Researcher: The target is a cupin type-2 domain-containing protein from Alphaproteobacteria: MKKLNIPAAFDRIPEPWSPHIAARVNSQEVRLAKIEGSFDWHFHDGVDELFFVVKGRFVMRFRDHDVAMEEGDMIVVPANVEHMPVAGEECWVMLVEDAGTRNTGDKVTRLTRSDLPIL

The starting antibody Fv is: VH: QVQLVQSGGEVKKPGASVKVSCKASGYNISRSSYSWVRQAPGQGLEWMGWIVALVDFSKYAQKVQGRVSMTIDTHTSTANMELRSLRSDDTAVYYCAKRGSEDDVNEDEYGEEVWGQGTTVTVSS VL: DVVMTQSPLSLPVTLGQPASISCRSSQSVLNPNGLTYLSWFQQRPGQSPRRLIYKVSNRVSGVPDRFSGSGSGTDFTLKISRVEAEDVGVYYCMQDLDYPLTFGGGTKVEIK

Here is the predicted structure of the unmutated complex.
């Protein structure tokens, strides 16, 4: 059993779009990531994904609308729903999703991380 | 009532720049994203890019990448598109359009999409 | 780029009669999530474009039910069941799967 201070843990995340495993709770994995710029359109087959803003802001783009995400906001993106996070400046997010979920979702891209660091 | 009102038509020479303005009323400009689309005379529509206002992030069509800048001015509630190094094939009507956000009440997708009236830009020597 | 090809280029119709417009994409616009990102726009004379249909067959709120969309794969159709005078204009299909977002060349609907 190990306590993690989430804001402080981001000091150990050097690059945007590099999810780090913070904890596991049963089959769910808690990840921390810095985001900056735009990600690619993607979805997670059969996996819901929770986003929580620890610091900063981003916009979650959906195909027909946008959802503004500011510090303290949380959203669950349902399985198979295409989304694209967009941040102008570095934003700190916590993710909750099934263990083993690919960070780039349905696609393998230059942003795909095959081994996630453990905090 | 949500409206986008664009700046007036302009005549420019090749090599110049043009700035097309799109003034928003009836909602908070910083809570939405804006697309720019142009239409050359007698031609179809061409997507130029979008800007996400809250985070000031833009994506441009490759064809205009390097010549276009899209910005938001929250003080004047205005989205702006600047196109530099104008060429005769940039002659077109330029449209701005906004998309919905979580603040909009709607029962279907795209119901809150709004287009400006268009701005004619003519590039001639 | 995904090329969107419309036919016909010009479609003269009699008031009250049906109209049918075809759109073909150069590649599938089907997302692996099972959704097809194909929209139809209307541009009345002297006006800005307006989205009528999204995801192949869904009408935007406020669009009359005489407009319907169908199709799959690379072949799509917009139908107007009974053309009214206000339906005069140019109709465009658009794909919203891949950047750059691309439109068809348009079909001009006019009353004969």
């Amino acid at each position: 059993m190990k306590k993690l201070n989430i804001p402080a843990a981001f000091d150990r995340i050097p690059e945007p779009w590099s999810p780090h495993i913070a904890a596991r709770v049963n089959s769910q994995e808690v990840r921390l990531a810095k985001i900056e710029g735009s990600f690619d359109w993607h979805f997670h087959d059969g996996v819901d994904e929770l986003f929580f803003v620890v610091k900063g802001r981003f916009v979650m783009r959906f195909r027909d609308h946008d959802v503004a995400m500011e510090e303290g906001d949380m959203i669950v993106v349902p399985a198979n729903v295409e989304h694209m996070p967009v941040a102008g400046e570095e934003c700190w997010v916590m993710l909750v999703e099934d263990a083993g979920t690919r960070n780039t979702g349905d696609k393998v891209t230059r942003l795909t991380r095959s081994d996630l660091p453990i905090l | 009532q949500v409206q986008l009102v664009q700046s007036g038509g302009e005549v420019k020479k090749p090599g110049a720049s043009v700035k097309v303005s799109c003034k928003a009323s009836g909602y908070n400009i910083s809570r939405s994203s804006y697309s720019w689309v142009r239409q050359a005379p007698g031609q179809g529509l061409e997507w130029m890019g979008w800007i996400v206002a809250l985070v000031d992030f833009s994506k441009y069509a490759q064809k205009v990448q390097g010549r276009v800048s899209m910005t938001i001015d929250t003080h004047t509630s205005t989205a702006n598109m600047e196109l530099r190094s104008l060429r005769s094939d940039d002659t077109a009507v330029y449209y701005c359009a906004k998309r919905g956000s979580e603040d909009d009440v709607n029962e279907d997708e795209y119901g809150e999409e709004v287009w400006g009236q268009g701005t004619t830009v003519t590039v001639s020597s | 780029d995904v090329v969107m090809t419309q036919s016909p280029l010009s479609l003269p119709v009699t008031l009250g009669q049906p109209a049918s417009i075809s759109c073909r994409s150069s590649q599938s616009v089907l997302n692996p999530n099972g959704l097809t990102y194909l929209s139809w726009f209307q541009q009345r004379p002297g006006q800005s474009p307006r989205r009528l249909i999204y995801k192949v067959s869904n009408r935007v709120s406020g669009v009359p039910d005489r407009f319907s969309g169908s199709g799959s794969g690379t072949d799509f159709t917009l139908k107007i069941s009974r053309v009214e005078a206000e339906d005069v204009g140019v109709y465009y299909c658009m794909q919203d799967l891949d950047y750059p977002l691309t439109f068809g060349g348009g079909t001009k609907v006019e009353i004969k």

How does it sit?

Modeller: All structures and outcomes here are computed, not measured. Numbering is sequential along each chain; binder residues carry VH or VL, and the rest are the target's.

CDR-H2 covers a hydrophobic patch around V59 and V86. CDR-H3 pairs backbone to backbone with the strand at D66, whose side chain forms a salt bridge with VH R99. VL meets W41, F43, R63 and E82.

Researcher: The first step is VL P32→N/L97→Y. The proline rests on F43, and the leucine's backbone hydrogen-bonds to R63. Does this improve complementarity?

Modeller: No, predicted binding is essentially unchanged, so the start remains the parent, the design we build on. The asparagine still meets F43, while the tyrosine only grazes R63.

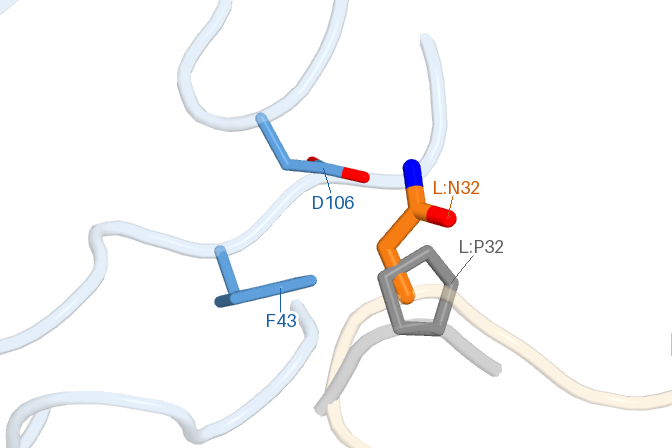
VL P32→N near F43 and D106, with the old side chain gray, the new orange and target residues blue. In every panel, a dashed line is a polar contact in that particular model; the text follows the consensus of the predictions, so the two can differ.

Researcher: VH G100 shares a backbone hydrogen bond with D66. Does VH G100→H/VL L97→Y retain, exceed or fall short of the parent's binding?

Modeller: It is predicted to retain it, and the parent stays. Histidine keeps that bond and reaches H65, but VH R99 stops packing against D64 and H65, perhaps an even trade.

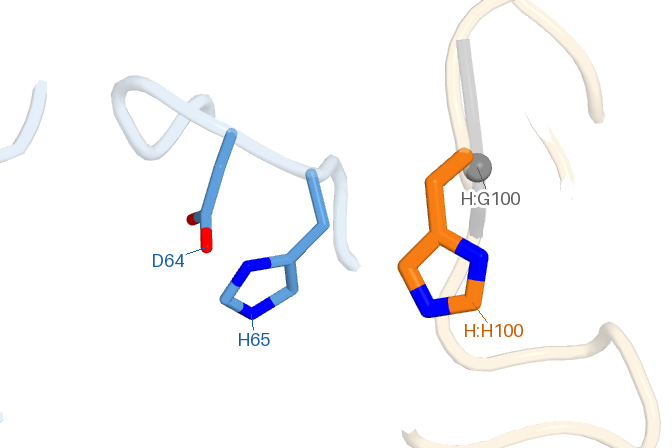
VH G100→H beside D64 and H65.

Researcher: VH L54 lies against R57, V59 and A68. Does VH L54→Y/G100→A bind less well than the parent?

Modeller: No, it binds better in the model and becomes the parent. Both positions keep their contacts, and VH R31 gains packing against A68. Alanine may stiffen the loop, but this step cannot separate the edits.

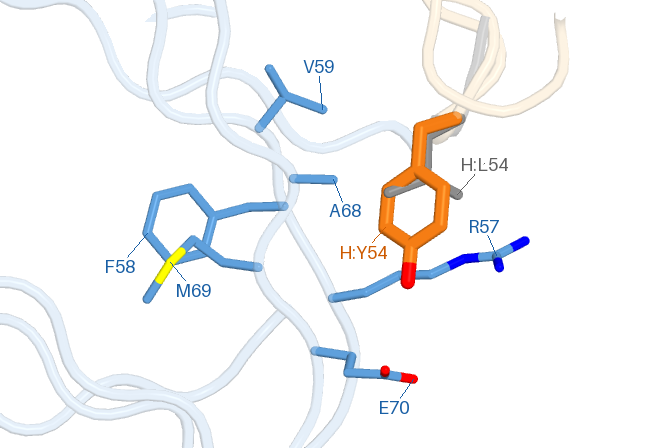
VH L54→Y with R57, V59 and A68.

Researcher: VH F57 covers G37, S38 and V86, and VL L97 has its backbone bond to R63. Does VH F57→W/VL L97→D improve the fit?

Modeller: No, computed binding worsens, so both are dropped. Tryptophan loses G37, aspartate scarcely reaches R63, and VH R31 and VH W50 lose contacts. The larger ring may shift VH, though either edit could be responsible.

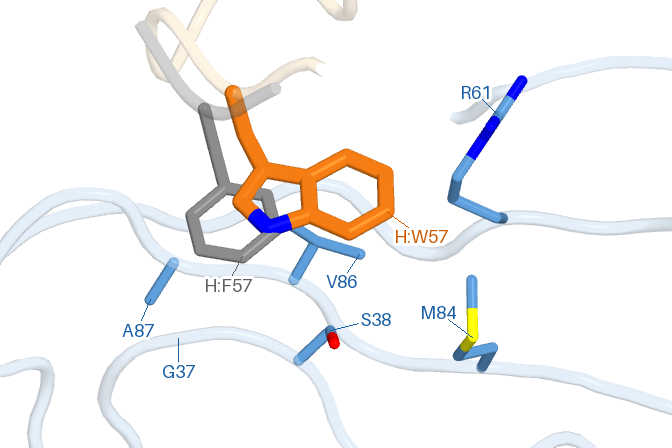
VH F57→W with G37, S38 and V86.

Researcher: VH V52 touches V59 and R61. Where does VH V52→L stand against the parent?

Modeller: It exceeds the parent's predicted binding and is kept. Leucine holds both contacts and adds V86, so its extra length probably fills the hydrophobic patch more completely.

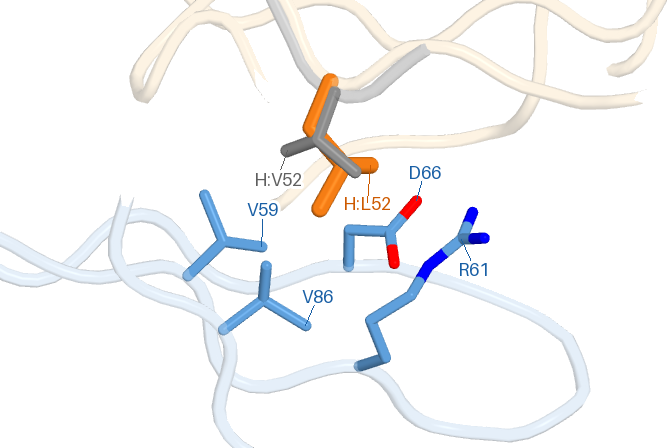
VH V52→L among V59, R61 and V86.

Researcher: VH S32 has no lasting target contact, and VL N31 hydrogen-bonds to E82. Does VH S32→A/VL N31→S weaken binding?

Modeller: No, modelled binding improves, and both carry forward. The alanine still has no steady partner, and the new serine keeps the E82 bond. VH S33 gains a hydrogen bond to R61 and VL N33 settles against E82, suggesting an indirect benefit from either edit or both.

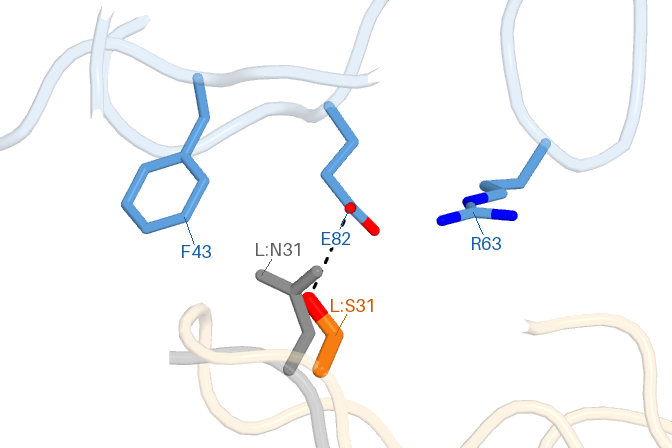
VL N31→S near F43, R63 and E82.

Researcher: VL N33 touches F43 and E82 and bonds to N80's backbone. Does VL N33→Y make a better match?

Modeller: No, predicted binding is far worse, and the parent stands. Tyrosine packs against all three and hydrogen-bonds to E82, but the N80 bond disappears, as does VL S31's bond to E82. The ring likely disrupts a polar network suited to a compact amide.

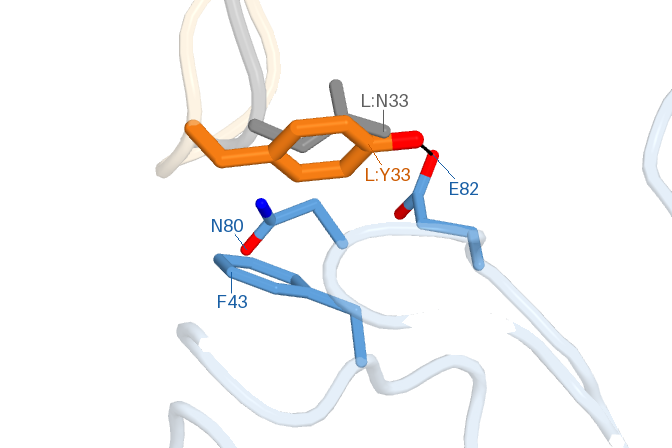
VL N33→Y with F43, N80 and E82.

Researcher: VH F57 covers V86, VH E102 bonds to A68's backbone, and VH Y110 bonds to R63's backbone while touching D64. How does VH F57→G/E102→Y/Y110→G compare with the parent?

Modeller: It falls short in the prediction and is set aside. The new tyrosine meets H65 and D66's backbone, but the glycines contact almost nothing. Losing two aromatic rings plausibly outweighs adding one.

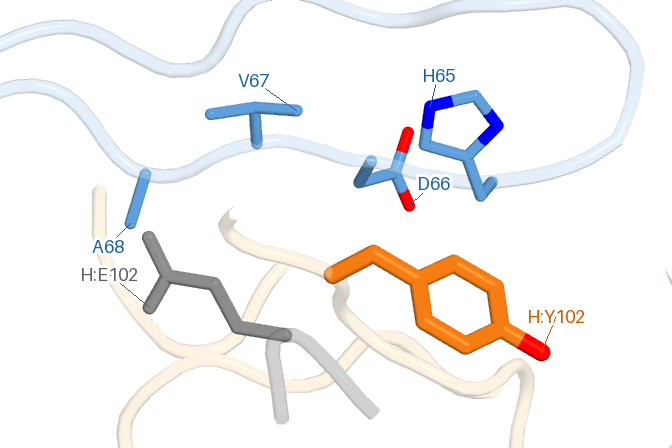
VH E102→Y along H65, D66, V67 and A68.

Researcher: VH Y54 lies on R57, V59 and A68, with a backbone bond to R57. Does the reversal VH Y54→L bind less well?

Modeller: No, about as well by computation, so the parent keeps tyrosine. Leucine preserves those contacts and adds E70, while VH S33 loses its R61 bond. The ring seems dispensable, hinting that VH G100→A drove their earlier joint gain.

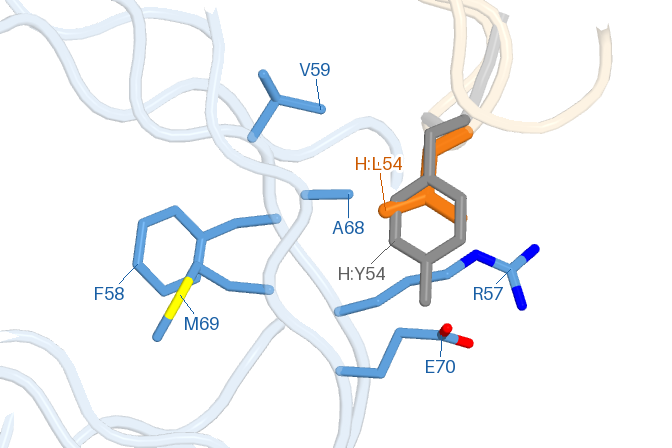
VH Y54→L with R57, V59, A68 and E70.

Researcher: VL P32 rests on F43, VL L97's backbone bonds to R63, and VL L101 has no steady contact. Does VL P32→G/L97→Y/L101→Y improve complementarity?

Modeller: Yes, predicted binding improves, making this the parent. Glycine largely releases F43, VL Y97 keeps the backbone bond, and VL Y101 brushes W41 and R63. VL N33 shifts its packing from E82 to N80, and VH S33 loses its R61 bond. These contacts don't clearly explain the gain.

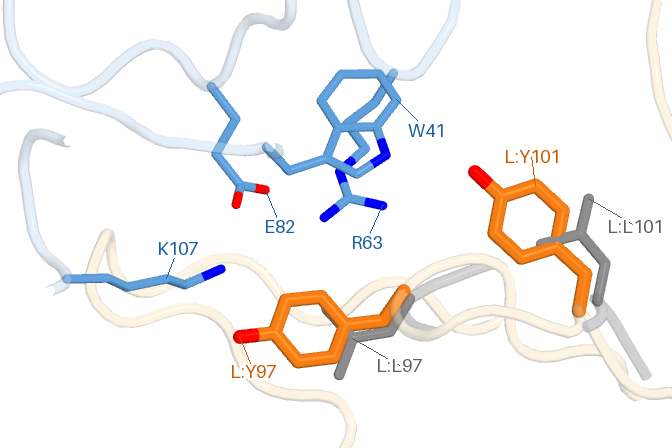
VL L97→Y/L101→Y near W41, R63, E82 and K107.

Researcher: VH L52 contacts V59, R61 and V86, and VL S31 bonds to E82. Does VH L52→D/VL S31→K match, beat or trail the parent?

Modeller: It trails far behind in predicted binding and is discarded. No reliable pose emerges, so contacts can't be read. Burying a carboxylate in the hydrophobic patch may be costly, as may lysine near R63.

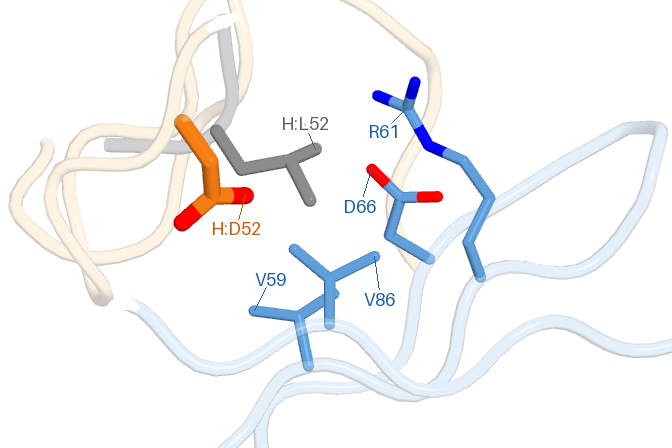
VH L52→D with V59, R61 and V86.

Researcher: VH R31 touches A68 and forms a salt bridge with E70, while VH E109 just skims D64. Is VH R31→S/E109→R a weaker binder?

Modeller: Yes, it is expected to be weaker, so neither stays. Serine makes no lasting contact, and the new arginine's packing against H65 probably cannot replace the salt bridge.

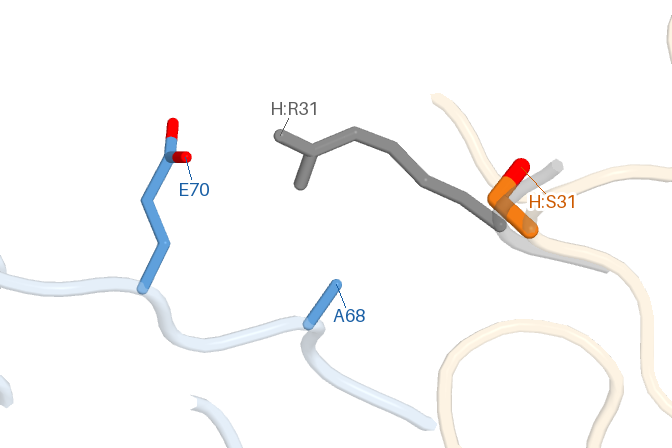
VH R31→S beside A68 and E70.

Researcher: VH S33 hydrogen-bonds to D66, as VL S31 does to E82. Does VH S33→A/VL S31→R improve the interface?

Modeller: No, computed binding worsens sharply, and the parent remains. Alanine loses the D66 bond. Arginine forms salt bridges with E82 and D106 but sits near the positive R63 and K107. Repulsion, the lost bond or both may be responsible.

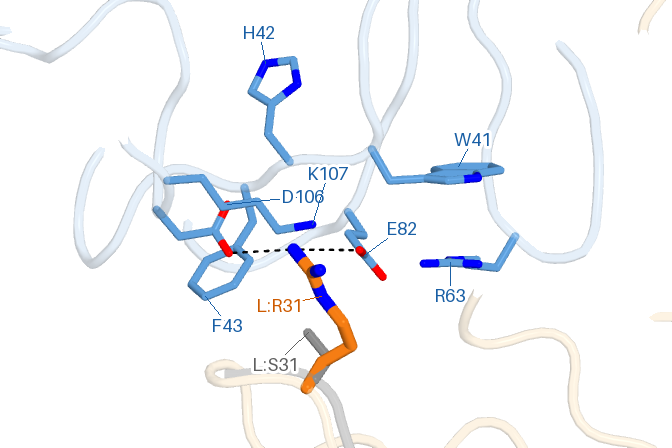
VL S31→R among R63, E82, D106 and K107.

Researcher: VH L52 reaches V86. VH R99, though near the positive R61, pairs with D66 and bonds to the backbones of F62, R63 and H65. Does VH L52→V/R99→A retain, exceed or fall short of the parent's binding?

Modeller: It is predicted to fall far short and is rejected. Valine gives up V86, undoing an earlier gain, and alanine loses arginine's whole network. Both probably contribute.

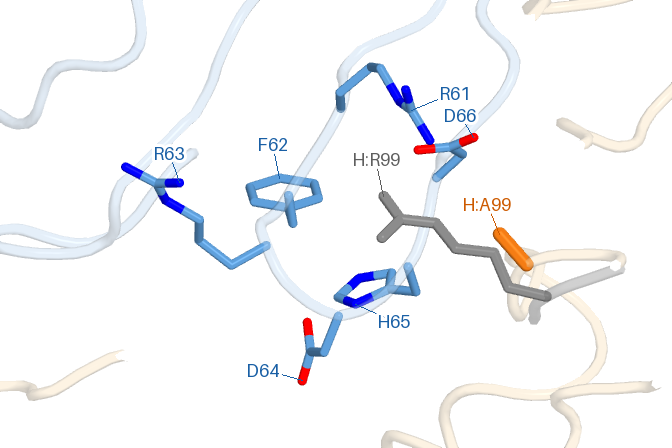
VH R99→A with the target stretch from R61 to D66.

Researcher: Which design is best overall?

Modeller: The parent from the VL P32→G/L97→Y/L101→Y step, which also carries VH S32→A/V52→L/L54→Y/G100→A and VL N31→S. It has a confidently modelled interface and far better predicted binding than the start: VH: QVQLVQSGGEVKKPGASVKVSCKASGYNISRASYSWVRQAPGQGLEWMGWILAYVDFSKYAQKVQGRVSMTIDTHTSTANMELRSLRSDDTAVYYCAKRASEDDVNEDEYGEEVWGQGTTVTVSS VL: DVVMTQSPLSLPVTLGQPASISCRSSQSVLSGNGLTYLSWFQQRPGQSPRRLIYKVSNRVSGVPDRFSGSGSGTDFTLKISRVEAEDVGVYYCMQDYDYPYTFGGGTKVEIK

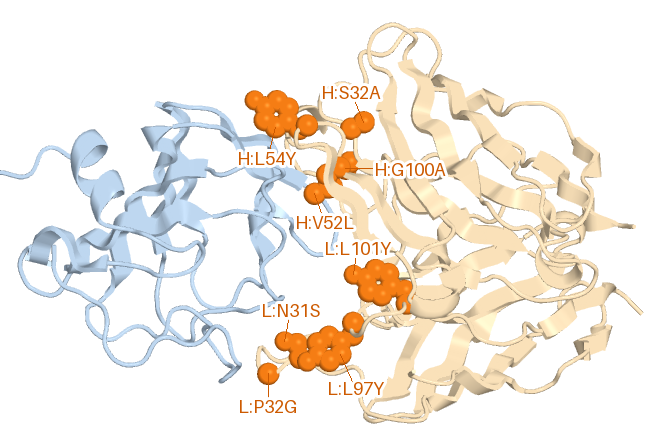
The final complex, target pale blue and binder pale orange, with changed side chains as orange spheres.

Researcher: What does this target want from a binder?

Modeller: The predictions favor hydrophobic cover over V59 and V86: leucine at VH 52, tyrosine or leucine at VH 54, and probably phenylalanine at VH 57. They favor keeping VH R99 and VH S33 at D66, CDR-H3's backbone pairing, and VH R31 opposite E70. Near N80 and E82, they prefer small polar residues, VL S31 and VL N33.

They disfavor tyrosine at VL 33 and, judging only from combined edits, long positive side chains at VL 31, an acid at VH 52, and glycine in place of contacting aromatic rings.